A binder for this site faces two chemical tasks: satisfying the backbone amides and carbonyls of an exposed β-strand, and covering the largely nonpolar surfaces on either side of it. The target is a segment of a DNA (cytosine-5-)-methyltransferase from Bacteroidales, and the binder is a 93-residue miniprotein. All structures and changes in binding described here come from computation rather than measurement.

Target sequence: MAKKKYKVLDLFCGCGGISEGYALAGFDIAGGIDFNEYATITFQHNFKKAKVHNIDITTFPDSQIEEEYGDVDVIVGGPPCQGFSSA

Starting binder: QLYEIVESEEDLEPEPGLSLAAPLNPDVTPEMLLAAANAAKQFIGGEFSKEELRTIYRSIKRFSRIIRRKNGLLSDDDDDDPRYRMRYFRPKQ

In the starting model, the binder's second strand runs along the target's, with binder Leu20, Ala22 and Leu24 making backbone hydrogen bonds to target Gly77, Ile75 and Asp73. The binder's first helix lies against the target helix bearing Ile18 and Tyr22, while its second reaches from target Phe12 to Gly70. Each mutant is compared with the parent sequence, the best design so far, and every edit is to the binder.

The first mutant combines P14E and I60G. Loop residue Pro14 has no lasting contact, while Ile60, in the second helix, rests against target Ile75. Should the binder carry both edits, its predicted affinity will hold steady. Gly60 only grazes target Leu11 and Ile75, and Glu14 stays free. New backbone hydrogen bonds from binder Gly45 and Gly46 to target Pro80 may offset the lost side chain.

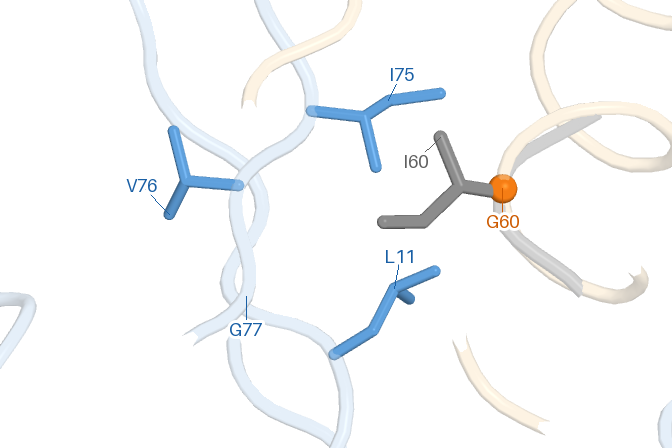
I60G near target Leu11 and Ile75, with the old side chain gray, the new residue orange and the target blue. Throughout, dashed lines are the polar contacts of just the one model drawn; some don't hold up in repeat predictions, and the text doesn't count them.

A22S and P23S alter the pairing strand, where Ala22 bonds to target Ile75 and Pro23 brushes target Asp73 and Val74. The prediction for this pair: no change in binding. Ser22 keeps the hydrogen bond, which belongs to the backbone and so plausibly needs no particular side chain. Ser23 remains marginal.

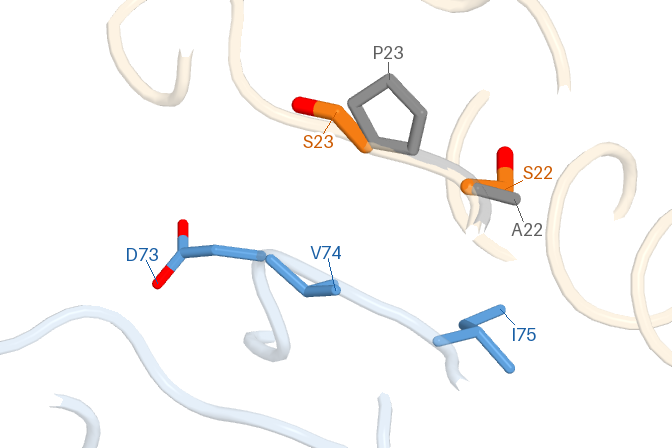
A22S and P23S beside target Asp73, Val74 and Ile75.

A22L enlarges the same strand residue, and Q42L replaces a first-helix glutamine that skims target Leu24. With these edits, the modelled complex seems just as tightly bound. Leu22 preserves the backbone bond and Leu42 finds no steady partner, so the added hydrocarbon apparently buries little target surface.

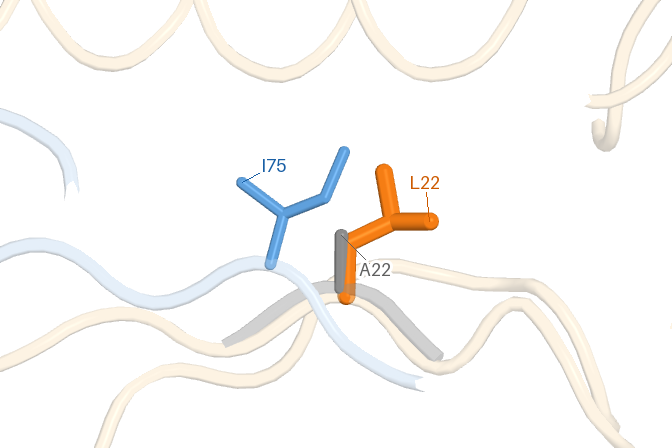
A22L beside target Ile75.

N25E changes a loop asparagine that hydrogen-bonds to target Asp73, and A35V changes a first-helix alanine at the fringe of target Ala25. Once they are introduced, the binder is predicted to be neither tighter nor weaker. Glu25 keeps the backbone bond but loses the additional one and sets a negative charge beside the aspartate. Its new contact with target Tyr6 may compensate. Val35 stays peripheral.

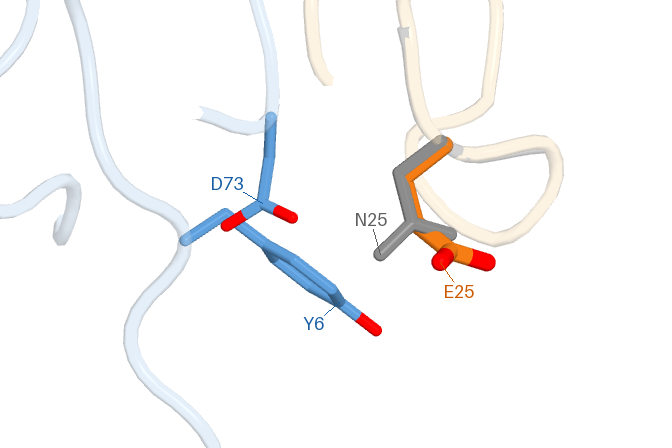
N25E with target Tyr6 and Asp73.

D27M and E47S remove two loop acids: Asp27 leans on target Tyr6, and Glu47 lightly touches target Pro79 and Gln82. Think of the pair as neutral for predicted binding. Met27 meets the same tyrosine and Ser47 grazes the proline, suggesting that neither charge matters much.

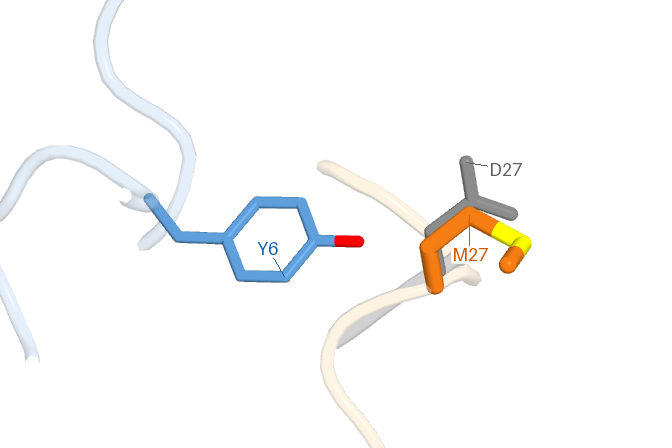
D27M against target Tyr6.

F48W and E52R come next. Loop residue Phe48 covers target Phe12, Gly78 and Pro79, while Glu52, in the second helix, touches target Phe12 and Pro80. Should the binder carry these larger residues, its computed affinity will stay about level. Both lose Phe12 but keep their other partners, so this loop surface seems to tolerate bulk without rewarding it.

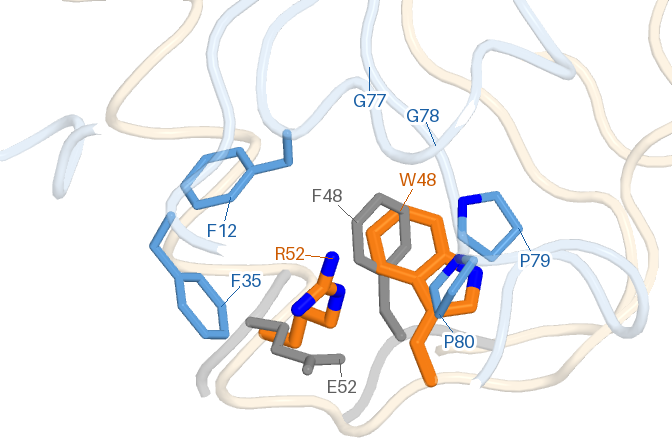
F48W and E52R near target Phe12 and the Gly78–Pro80 loop.

A21L and A36V enlarge two alanines. Ala21, on the strand, only skirts the target around Val76, whereas Ala36, in the first helix, sits against target Tyr22 and Phe27. The expected result: no change in binding. Leu21 now engages Val76 and Val36 keeps both rings, but binder Ala40 and Phe43 lose contacts with the target helix. The gains and losses may cancel.

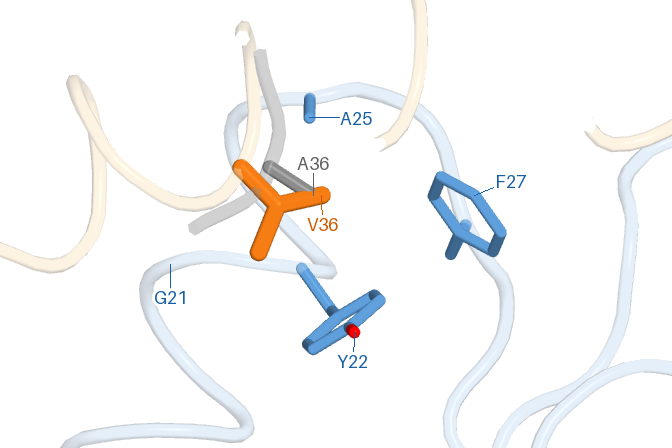
A36V against target Tyr22 and Phe27.

A22V puts a branched residue opposite target Ile75, and F48M replaces the ring over target Phe12, Gly78 and Pro79. With both, the complex seems as tightly bound as before in the model. Val22 maintains the strand pairing. Met48 retains only Pro79, but binder Ile56 picks up target Gly78 and binder Ser59 picks up target Phe12, perhaps making up the difference.

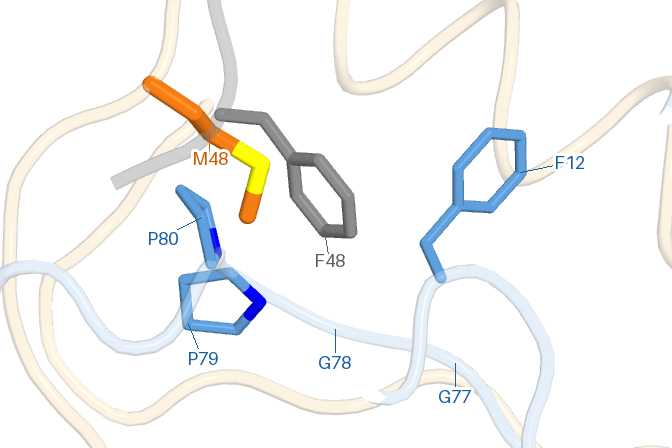
F48M near target Phe12, Gly78 and Pro79.

A36G removes the methyl group facing target Tyr22 and Phe27, while I56L reshapes a second-helix residue lying on target Leu11, Phe12 and Gly77. Once these are introduced, predicted binding is essentially unchanged. Leu56 keeps the same partners, as might be expected of an isomer. Gly36 scarcely reaches the rings, a loss the interface seems able to absorb.

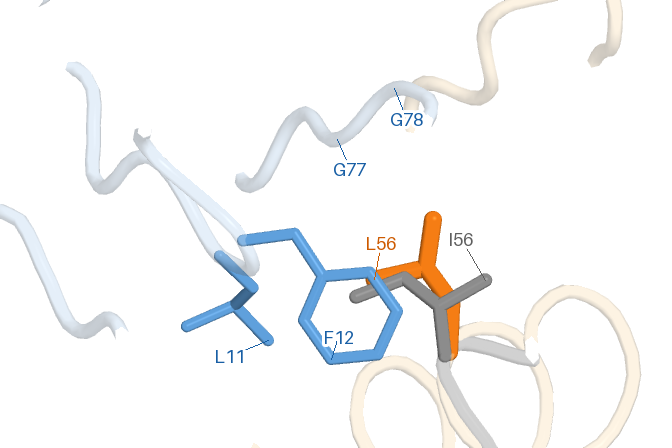
I56L among target Leu11, Phe12 and Gly77.

E47D shortens the acid at the edge of target Pro79, and I60E replaces the isoleucine on target Ile75. Think of these as neutral edits in the prediction. Asp47 falls out of contact. Glu60 lies along target Ile75 and Val76 and hydrogen-bonds to the backbone of target Gly77, which may repay the cost of bringing a carboxylate into nonpolar surroundings.

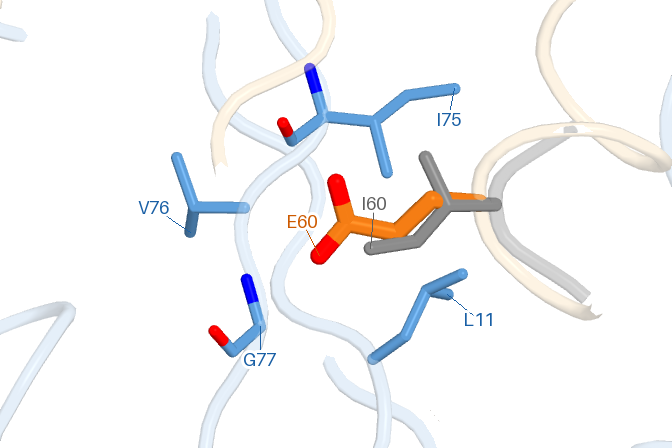
I60E beside target Ile75, Val76 and Gly77.

L18I alters a loop leucine that brushes target Gly78 and Pro79, and A22P replaces the alanine paired with target Ile75. Should the binder carry both, its predicted affinity will fall. The new isoleucine reaches target Ile18, but Pro22 loses the bond to Ile75, and the bond to target Gly77 shifts from binder Leu20 to Ser19. Proline has no amide hydrogen to donate, so disrupted pairing is the likely cause, although the edits are not tested separately.

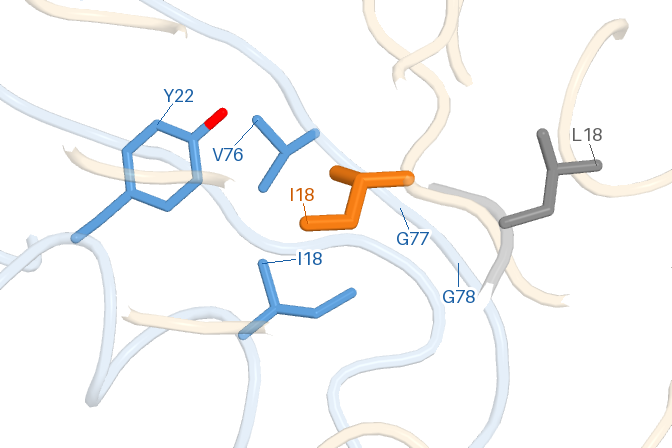
L18I near target Ile18 and Gly77, with the old binder laid onto the new pose.

F48L again replaces the ring over target Phe12, Gly78 and Pro79, while M86I changes a loop residue with no steady target contact. The computed outcome: a better binder, which becomes the parent sequence. Leu48 keeps Pro79, binder Ile56 and Ser59 gain target Gly78 and Phe12 respectively, and Ile86 remains free. Much the same rearrangement accompanies Met48 without benefit, so the contacts do not explain the gain, and neither edit can be credited alone.

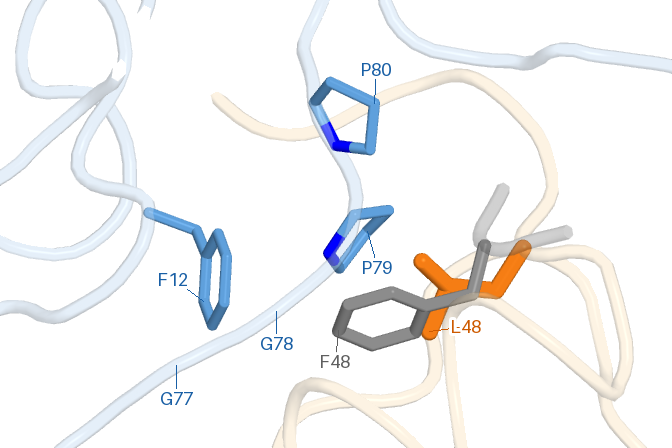
F48L near target Phe12, Gly78 and Pro79.

A22Q changes the partner of target Ile75, and L24H replaces the leucine just beyond the strand that nestles against target Val72, Asp73 and Ile75. With these edits, the modelled complex seems more loosely bound. Both backbone bonds survive, and His24 adds one to the backbone of Val72. However, it loses Ile75, and binder Val28 and Leu33 lose target Val74. Since position 22 has accepted serine, leucine and valine, poorer nonpolar packing around position 24 is the likelier explanation.

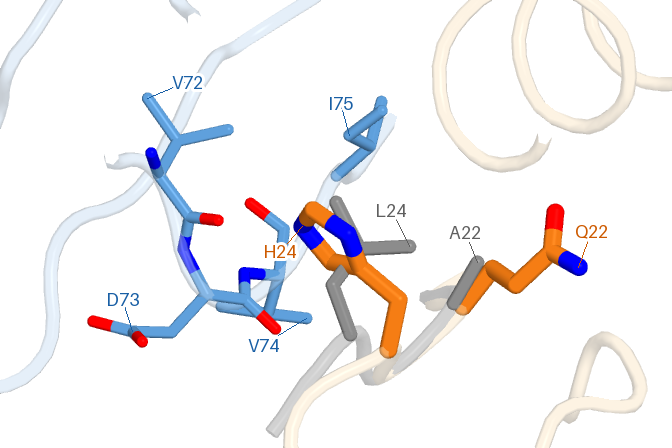
L24H and A22Q along target Val72 to Ile75.

S19V replaces a strand serine that only grazes target Ile18, Gly77 and Gly78, and K41A trims a first-helix lysine with no steady contact. Once they are introduced, the binder is predicted to bind more tightly, and this mutant becomes the parent sequence. Val19 settles against target Ile18, and binder Leu33 gains target Tyr22. Valine suits both a strand and a hydrocarbon neighbour, a plausible reason for the gain, though helix-favoring Ala41 may also contribute.

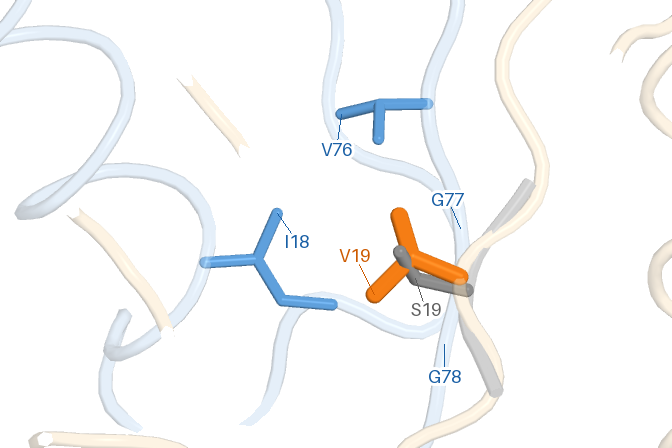
S19V beside target Ile18 and Gly77.

E52T and R62E alter the second helix. Glu52 touches target Phe12, while Arg62 forms a salt bridge with target Asp62 and a hydrogen bond to the backbone of target Phe60. Think of the pair as neutral for computed binding. Thr52 loses contact, and Glu62 gives up both interactions and faces a like charge. Water may screen that repulsion, and a new backbone bond from binder Phe43 to target Gln82 may help.

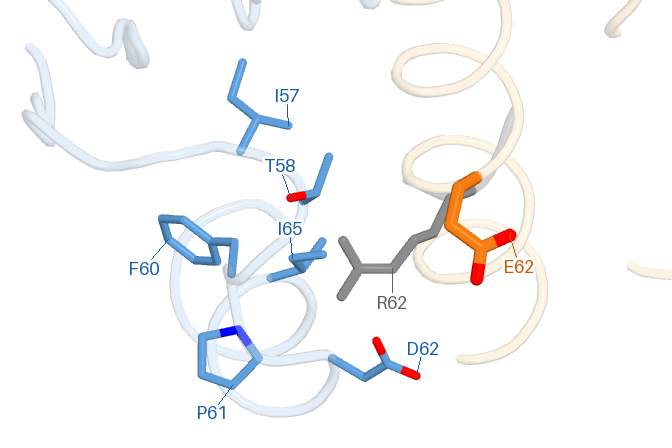
R62E near target Phe60 and Asp62.

N25M replaces the asparagine bonded to target Asp73, and L48S shrinks the leucine that, in this parent sequence, covers target Phe12, Gly78 and Pro79. Should the binder carry both, its predicted affinity will hardly move. Met25 touches Asp73 without hydrogen bonding, and Ser48 merely skims target Pro79 and Pro80. Neither position appears essential, which further cautions against crediting leucine for the earlier gain.

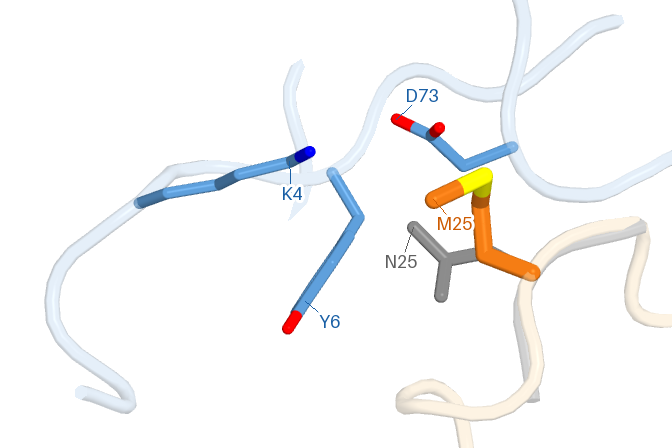
N25M near target Tyr6 and Asp73.

L33Q and A36D change the first helix, where Leu33 rests on target Tyr22 and Val74, and Ala36 on target Tyr22 and Phe27. The prediction: a worse binder. Gln33 withdraws to faint contact, while Asp36 stays against the aromatic rings. Position 36 has tolerated valine and glycine, so the likely costs are a buried charge, the loss of leucine packing, or both.

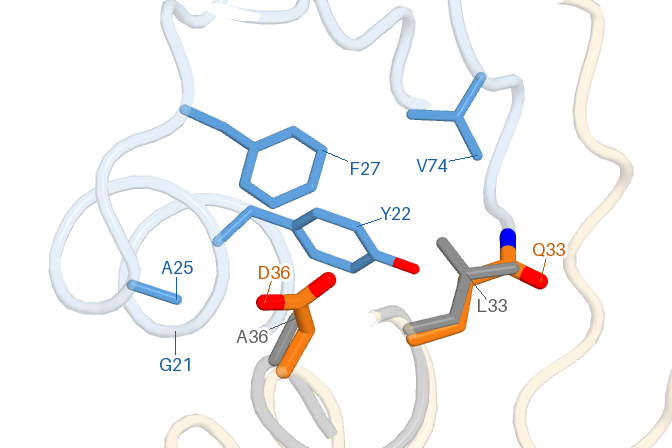
A36D and L33Q facing target Tyr22, Phe27 and Val74.

The best design overall carries S19V, K41A, F48L and M86I. It is predicted to bind better than the starting design, and its interface is modelled with confidence.

Final binder: QLYEIVESEEDLEPEPGLVLAAPLNPDVTPEMLLAAANAAAQFIGGELSKEELRTIYRSIKRFSRIIRRKNGLLSDDDDDDPRYRIRYFRPKQ

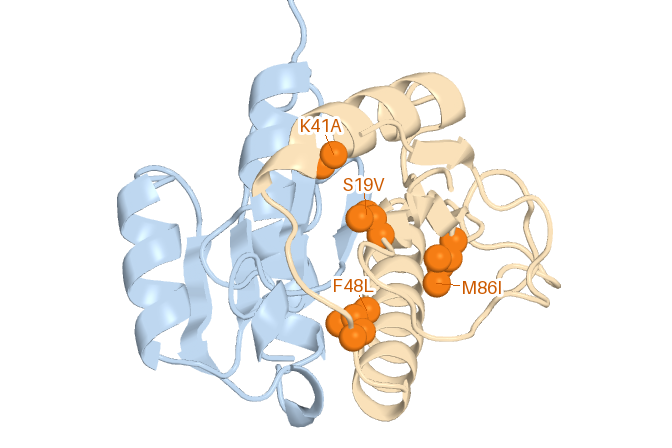
The final complex, with the target pale blue, the binder pale orange and side chains that differ from the start as orange spheres.

The predictions favor a binder that pairs with the target's strand and surrounds it with nonpolar side chains. Binder positions 20, 22 and 24 supply backbone bonds to target Gly77, Ile75 and Asp73. Position 22 accepts several side chains, but proline is best avoided. As inferred from paired edits, the preferred residues are valine at 19 against target Ile18, leucine at 24 against target Ile75, and leucine at 33 with a small uncharged residue at 36 over target Tyr22. Polar replacements at 24 and 33, and charge at 36, appear only in mutants predicted to bind more weakly.

Binder Phe43 and Phe63 make broad contacts with the target's helices and nonpolar surface, but neither is varied, so their importance is inferred from structure alone. Positions 25, 27, 47, 48, 52, 60 and 62 tolerate quite different chemistry. On this target, the predictions favor intact strand pairing and close nonpolar contact beside it over added bulk or any particular charge at the rim.